# Shaping a minibinder against a tail assembly chaperone

The surface this binder covers is built from several helices and their neighbouring loops, with hydrophobic side chains set among polar and charged ones. It belongs to a tail assembly chaperone from Burkholderiales, and the sequence shown may be a single domain of that protein.

Target sequence: MAISIVVSETVSFKVKGTINNATGTPEPFDFRLTCERLDQEQINAKQKEDGEQPLADFLVEVTTDWSGVKTQAKENVPFSEDAYRSLLKIPGLAYLTYRTYLAEVGAKEKN

Starting binder, 70 residues: SYVDLDELSEEELFEVLYEAARSGPGRWPFRQFFGDIDPDSEEGREAFRRGFEDEEFREFWKVFYRFFFN

The two are predicted to dock like this:
Amino acid sequence: MAISIVVSETVSFKVKGTINNATGTPEPFDFRLTCERLDQEQINAKQKEDGEQPLADFLVEVTTDWSGVKTQAKENVPFSEDAYRSLLKIPGLAYLTYRTYLAEVGAKEKN
Amino acid sequence: SYVDLDELSEEELFEVLYEAARSGPGRWPFRQFFGDIDPDSEEGREAFRRGFEDEEFREFWKVFYRFFFN
Repeated sequence: MAISIVVSETVSFKVKGTINNATGTPEPFDFRLTCERLDQEQINAKQKEDGEQPLADFLVEVTTDWSGVKTQAKENVPFSEDAYRSLLKIPGLAYLTYRTYLAEVGAKEKN
Repeated sequence: SYVDLDELSEEELFEVLYEAARSGPGRWPFRQFFGDIDPDSEEGREAFRRGFEDEEFREFWKVFYRFFFN
């Protein structure tokens, strides 16, 4: 007998941090991503299958939308693969996004 | 089995996270940080030790560990 747990097919989560502005002052950012929910087996298979896939390519592949990404003029940037790849070039952001994704898609023990 | 990473000493935490980084699942993110360095080599261990001095690096591997091994 197979037991199935119904879960949402997507996850949405914030990625938060700071980036120093032109005068060296930390400015906070946060934006929200909507991603495909993969289980551990799917993540393992995707990473193993691709072998040397760059981290950004994995993130682009599972991400379908964002909100809260803005220009310096505070105008919303529409989601696109090209815009996302550009955002992920910010040093450290791909790593932060990946670990946030793992934390959000995994089962959590209630504390 | 469950491991509470926040209760480990710094030395214990290093060893636990380094073992996760050497694992099958850990090979991919290890390569993202360090390229073609062999995680099982002394060079790989030393690279991980240098990375371990950084808080964001430690947090990355803590979250990784909890997802794949806890």

At the start, the binder's helix 2 lies against the target around L55 and Y95, while its helix 4 runs along the target helix from Y95 to V105 and reaches Q40 and I43. Nothing here is measured: all structures and binding effects are computed predictions. Each round makes one or more replacements in the working design, the best one so far, and is judged against it.

## Helix 2 and the target patch around L55

Problem 1. Say whether W28F, in the binder's helix 2, raises predicted binding.

Solution. It does, and W28F enters the working design. The tryptophan packs against target Q47, L55, F58 and Y98 and hydrogen-bonds to the backbone of Q53. Phenylalanine keeps Q47 and L55, adds P54 and gives up the rest, while binder R31 loses its salt bridge to target E52. The smaller ring may sit more comfortably here, though the contacts alone do not explain the gain.

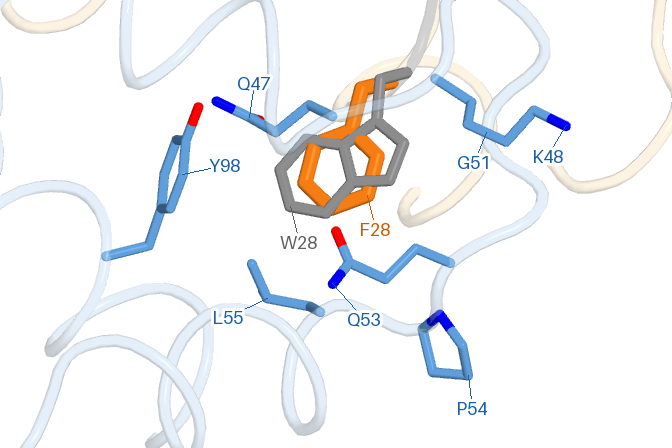
W28F beside target Q47, P54, L55 and Y98, with the old side chain gray, the new one orange and target residues blue. Dashes in these pictures mark polar contacts in a single prediction; the discussion ignores those that don't recur across predictions.

Problem 2. Does P29L, at the next position in helix 2, make the binder stick better in the model?

Solution. No, predicted binding is far worse, and the working design keeps its proline. P29 has no lasting contact with the target, yet the leucine variant cannot be placed with confidence. No lost contact accounts for this.

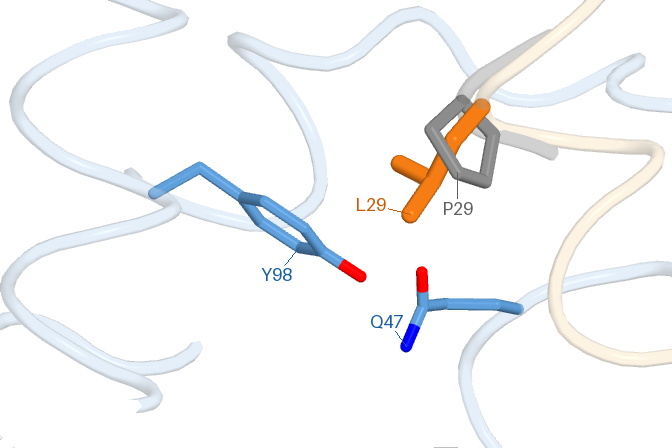
P29L with target Q47 and Y98.

Problem 3. Should P29L+Q32N, both in helix 2, bind worse than the working design?

Solution. No, it is expected to bind better, and both replacements are kept. Binder L29 now packs against target Y98. N32, shorter than the glutamine, lets go of target P54 but preserves the packing with L55 and Y95 and the hydrogen bonds involving backbone at both. Binder F28 also reaches target E49, while binder F68 loses a backbone hydrogen bond to target Q40.

Since P29L fails alone, its effect depends on its neighbour; perhaps the shorter amide lets the helix settle with leucine against the tyrosine ring. Q32N is not tested alone.

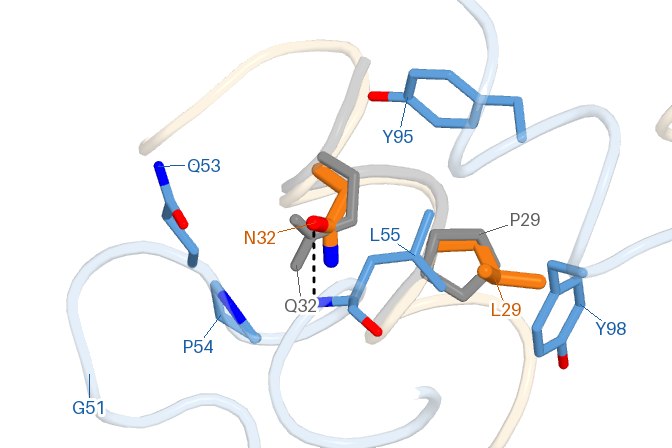
P29L+Q32N with target P54, L55, Y95 and Y98.

## The central helices and the target's Y98 and R99

Problem 4. Say whether L29A+E46R, in helices 2 and 3, raises predicted binding.

Solution. It doesn't; it lowers it sharply, and the pair is dropped. The model finds no reliable arrangement for the complex. Alanine is probably too short to cover target Y98 as leucine does. However, E46R reverses a charge, at a binder position with no steady target contact, and either replacement could be responsible.

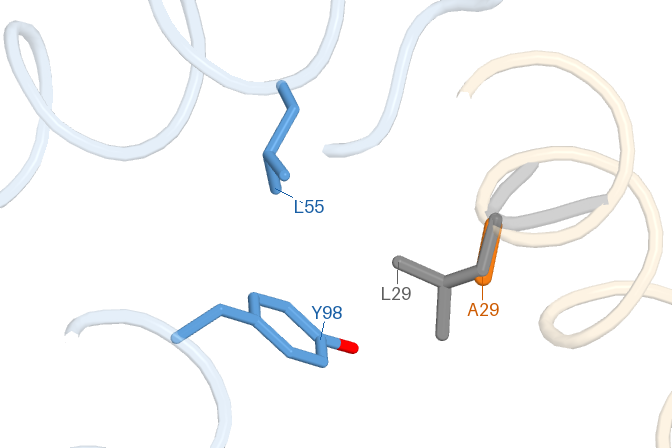
L29A with target L55 and Y98.

Problem 5. Does N32R+E56R, in helices 2 and 4, improve the modelled hold on the target?

Solution. No, it weakens it greatly, leaving the binder's position uncertain, and neither replacement stays. Binder E56 forms a salt bridge with target R99, so an arginine there would face a like charge. At position 32, a long cation displaces the compact amide that bonds to the backbone of target L55. Both are plausible liabilities, and this round cannot separate them.

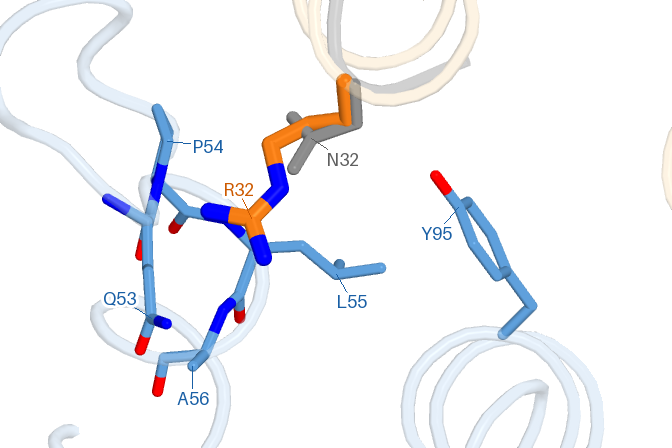
N32R with target P54, L55 and Y95.

Problem 6. Should F28R+E59Q+F67S, spread over helices 2 and 4, bind worse than the working design?

Solution. Yes, far worse by prediction, with no dependable pose, so the variant is set aside. Binder F28 rests on target Q47, K48, E49, P54 and L55, and binder F67 on target Q40, I43, L102, V105 and G106. Swapping these rings for polar groups likely costs much hydrophobic packing. E59Q also removes a negative charge beside target R99, and the share of each replacement is unknown.

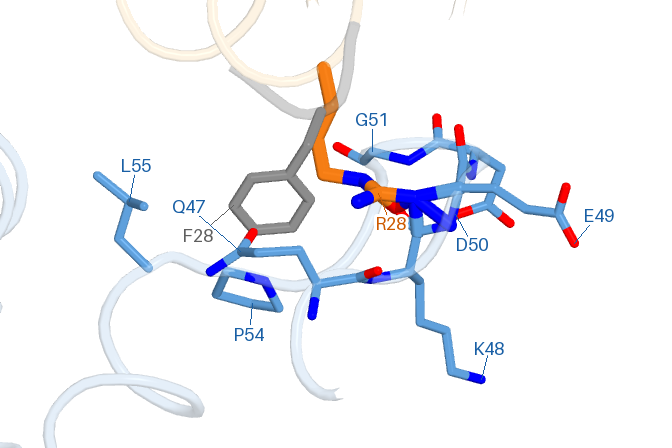
F28R with target Q47, K48, E49, P54 and L55.

Problem 7. Say whether E56F, in helix 4, raises predicted binding.

Solution. It doesn't; it lowers it steeply, and E56 remains. The variant has no trustworthy docked position. An aromatic ring can in principle stack on arginine, but it cannot make the glutamate's salt bridge to target R99, which suggests that the charge pairing matters.

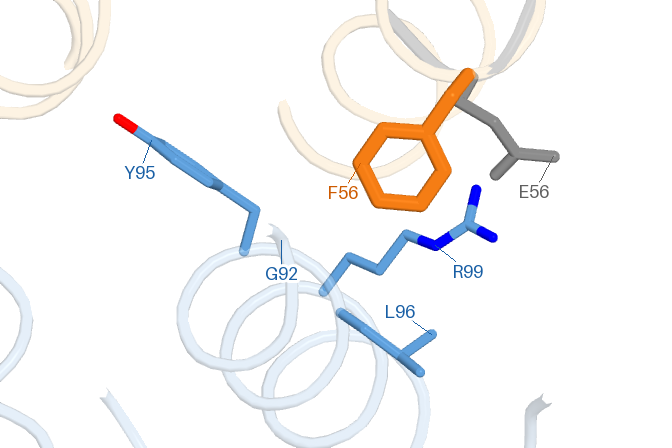
E56F with target Y95, L96 and R99.

## Helix 2 beside the target's N44 and Y95

Problem 8. Does P25A, early in helix 2, make the binder stick better in the model?

Solution. No, predicted binding is much worse, and the proline stays. Binder P25 packs against target N44, whereas with alanine the model cannot settle on a pose. Proline offers both a small packing surface and a constrained backbone that suits the start of a helix, and losing either could matter.

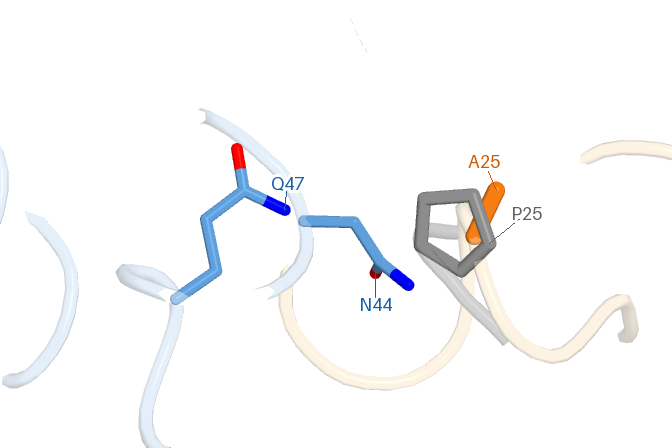
P25A with target N44 and Q47.

Problem 9. Should F33W, further along helix 2, bind worse than the working design?

Solution. Yes, it is expected to bind far worse, and it is discarded. Binder F33 packs against target Y95, but the tryptophan variant yields no convincing complex. The larger double ring may not fit beside the tyrosine.

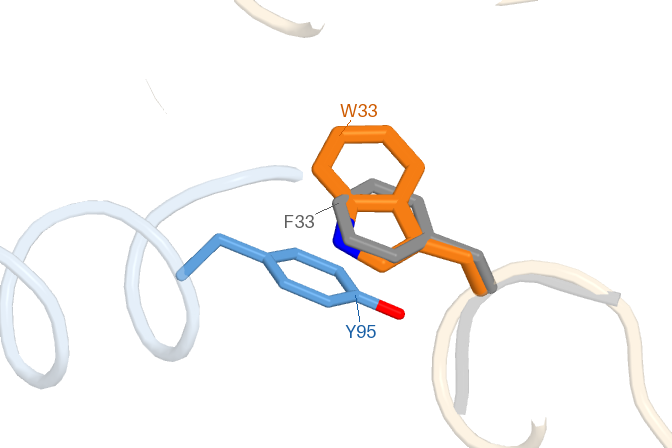
F33W with target Y95.

Problem 10. Say whether G24P, early in helix 2, raises predicted binding.

Solution. It does, and G24P is carried forward. Glycine and proline alike only graze target N44, but the neighbouring binder P25 gains a backbone hydrogen bond to target Q47. Exchanging the most flexible residue for the most constrained may hold this turn in a shape suited to that bond.

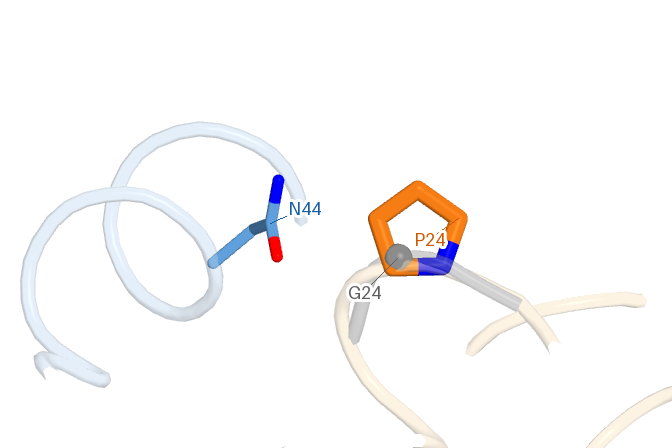
G24P with target N44.

## The target helix bearing Y95, R99 and L102

Problem 11. With P24 now in the binder, does E56F improve predicted binding?

Solution. No, it makes it far worse, and the working design is unchanged. The salt bridge from binder E56 to target R99 is again impossible, and the placement is again unreliable. The new proline in helix 2 does not compensate.

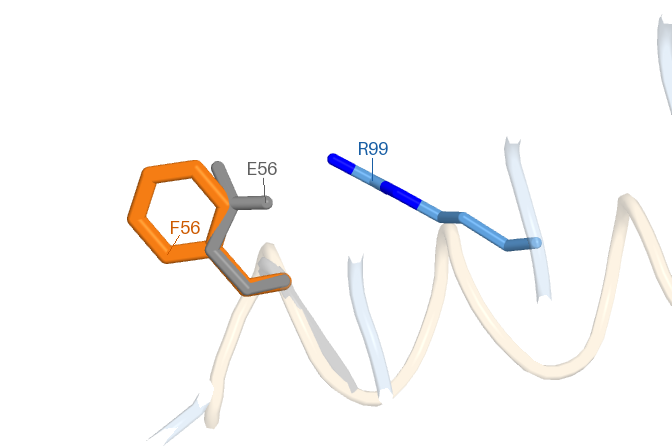
E56F with target R99.

Problem 12. Should E7A+D36P+E56F, in two loops and helix 4, bind worse than the working design?

Solution. Yes, the prediction is far worse, with no well-defined pose, and the set is rejected. Binder E7 and D36 have no regular contact with the target. E56F does as badly on its own, so losing the bridge to target R99 is a sufficient explanation, and little is learned about the loop replacements.

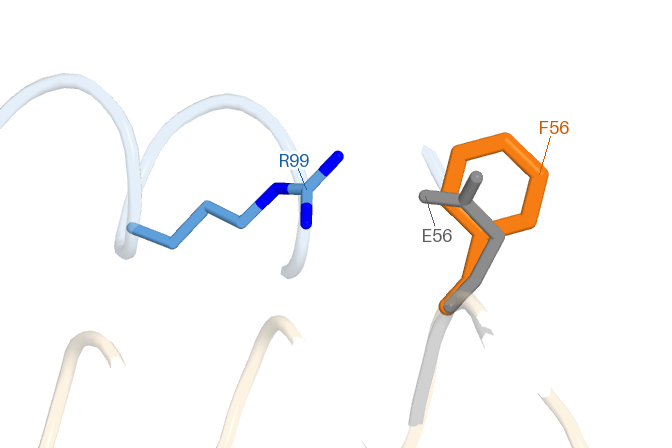
E56F, from E7A+D36P+E56F, with target R99.

Problem 13. Say whether N32E+F64Y, in helices 2 and 4, raises predicted binding.

Solution. It doesn't; it lowers it heavily, and neither is retained. The binder can no longer be positioned with confidence. Binder N32 packs and hydrogen-bonds at target Y95, and binder F64 packs against target L102. Glutamate may bring an unpaired charge to the first site, and tyrosine a poorly satisfied hydroxyl to the second, but their effects are not isolated.

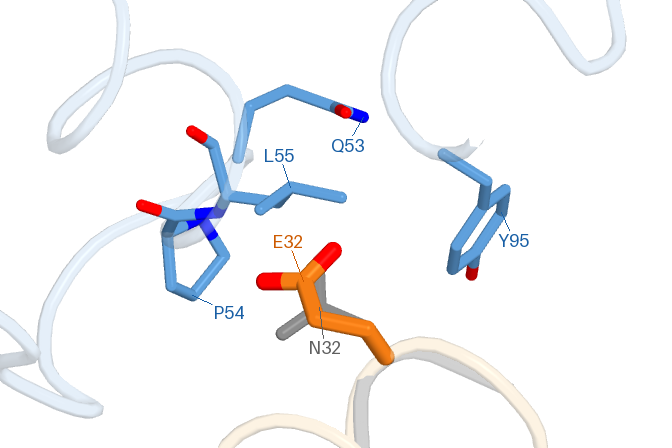
N32E with target P54, L55 and Y95.

Problem 14. Does E10D+E56F+R66E, in helices 1 and 4, make the binder stick better in the model?

Solution. No, predicted binding is far worse, the pose is uncertain, and the working design stands. Binder E10 and R66 make no sustained target contact. As in round 12, removing the glutamate opposite target R99 could account for the whole result, masking whatever the other replacements do.

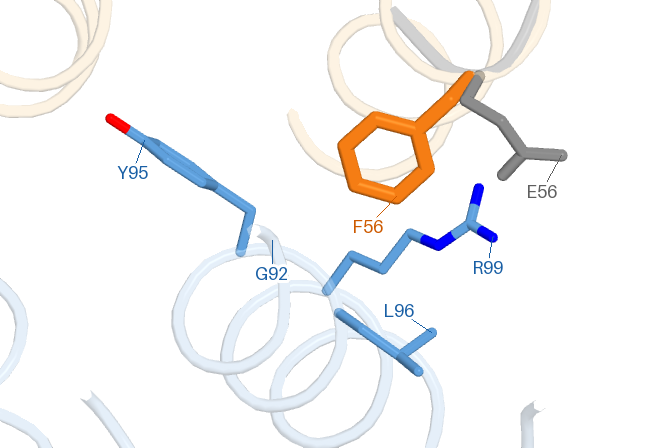
E56F with target G92, Y95, L96 and R99.

## From the target's E49 loop to Y95 and R99

Problem 15. Should F28Y, in helix 2, bind worse than the working design?

Solution. Yes, it is predicted to bind much worse, so F28 stays. Tyrosine still packs against target Q47 and P54 but loses K48, E49 and L55. Binder R31 also parts from target E49, and binder F64 from target L102. The added hydroxyl seems to unseat the ring. Together with round 1, this suggests that the site prefers a compact, wholly nonpolar aromatic.

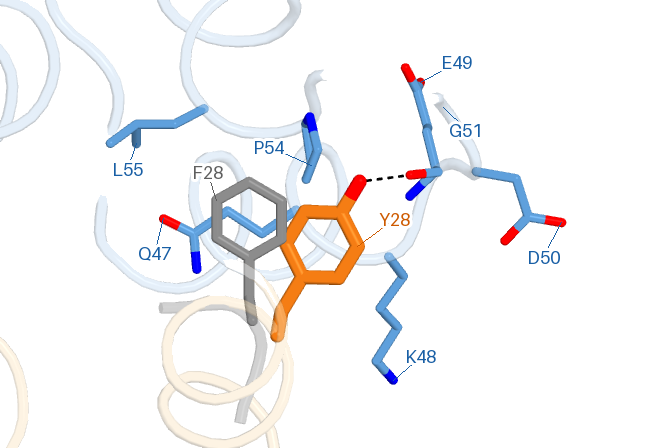
F28Y with target Q47, K48, E49, P54 and L55.

Problem 16. Say whether F33L, in helix 2, raises predicted binding.

Solution. It doesn't; it lowers it substantially, and it is not adopted. Like phenylalanine, leucine packs against target Y95 and keeps the backbone hydrogen bond to it. The contacts do not explain the drop, though the branched side chain may match the ring less well.

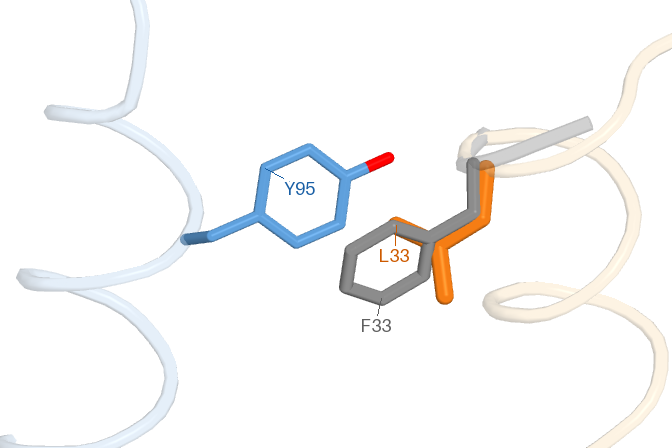
F33L with target Y95.

Problem 17. Does E7A+E10D+F33M, in a loop and helices 1 and 2, improve the modelled hold on the target?

Solution. Yes, it improves predicted binding, and all three join the working design. Binder positions 7 and 10 have no steady target contact before or after. M33 retains the packing and backbone hydrogen bond with target Y95, and binder R31 gains a salt bridge to target E49. Flexible, unbranched methionine might adapt to Y95 better than tryptophan or leucine, but no replacement can be credited individually.

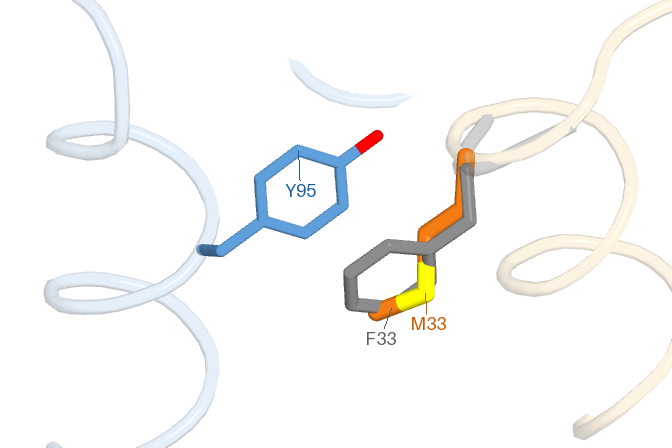
F33M with target Y95.

Problem 18. Should R31H, in helix 2, bind worse than the working design?

Solution. Yes, far worse in the prediction, and R31 is kept. The histidine variant has no secure placement. Histidine is shorter than arginine and mostly uncharged at neutral pH, so it probably cannot sustain the salt bridge to target E49.

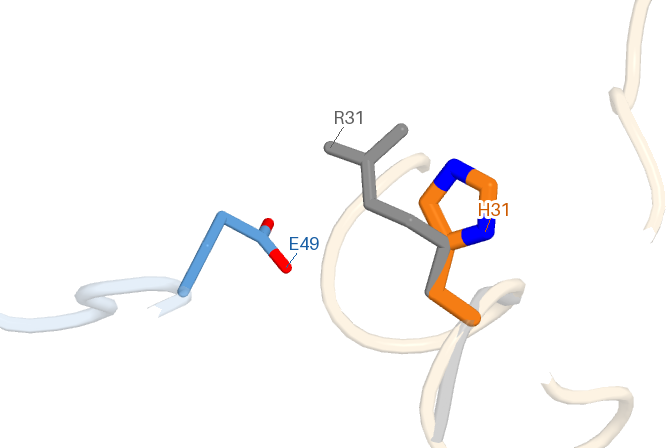
R31H with target E49.

Problem 19. Say whether E56F raises predicted binding now that the binder carries A7, D10 and M33.

Solution. It doesn't; it lowers it by a wide margin, and the glutamate stays. This time there is a pose to inspect, and F56 only brushes target R99. Binder F28 picks up target Q53 but loses K48, binder P25 loses its hydrogen bond to target Q47, and binder R31 its bridge to target E49. Removing the charge pair on helix 4 appears to disturb helix 2 as well.

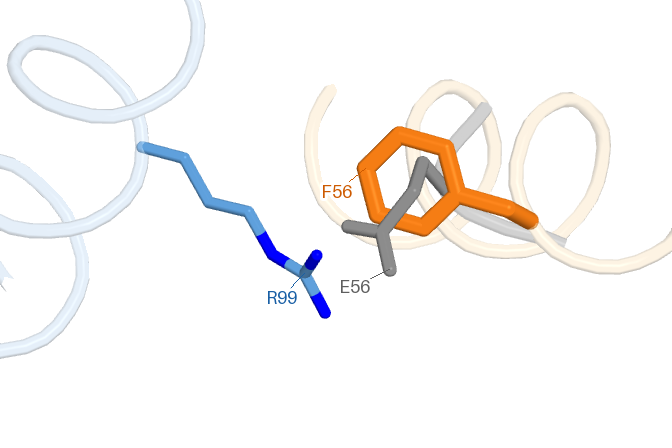
E56F with target R99.

## The whole interface

The best design overall comes from round 17 and carries E7A+E10D+G24P+W28F+P29L+Q32N+F33M. It is predicted to bind far better than the starting binder, and its interface is modelled with confidence.

Final binder: SYVDLDALSDEELFEVLYEAARSPPGRFLFRNMFGDIDPDSEEGREAFRRGFEDEEFREFWKVFYRFFFN

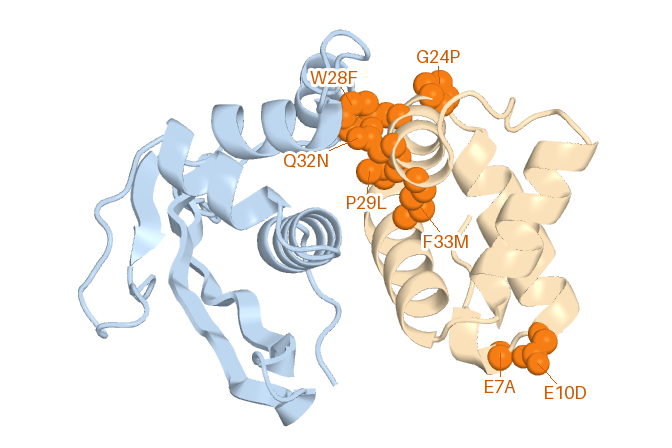
The final complex, with the target pale blue, the binder pale orange and side chains that differ from the start as orange spheres.

On binder helix 2, the predictions favor prolines at 24 and 25 near target N44 and Q47, and phenylalanine at 28 against target P54 and L55. They favor leucine at 29 on target Y98 when paired with a short amide, asparagine, at 32 beside target L55 and Y95. Methionine at 33 suits target Y95, although it is tested only alongside other replacements.

At binder position 31 they favor arginine, paired with target E49, and at 56 glutamate, paired with target R99. The rest of helix 4 supplies broad packing: binder E59, F60 and V63 gather around target R99, while F64, F67 and F68 cover target L102, with the last two reaching Q40 and I43. The case for this largely hydrophobic face rests on the modelled contacts, since none of these positions is changed alone.

The predictions argue against tyrosine or tryptophan at binder position 28, tryptophan or leucine at 33, alanine at 25, histidine at 31, and leucine at 29 while 32 is glutamine. Charged residues at 32 appear only in combinations that fare poorly. Most consistently, they disfavor trading the glutamate opposite target R99 for phenylalanine.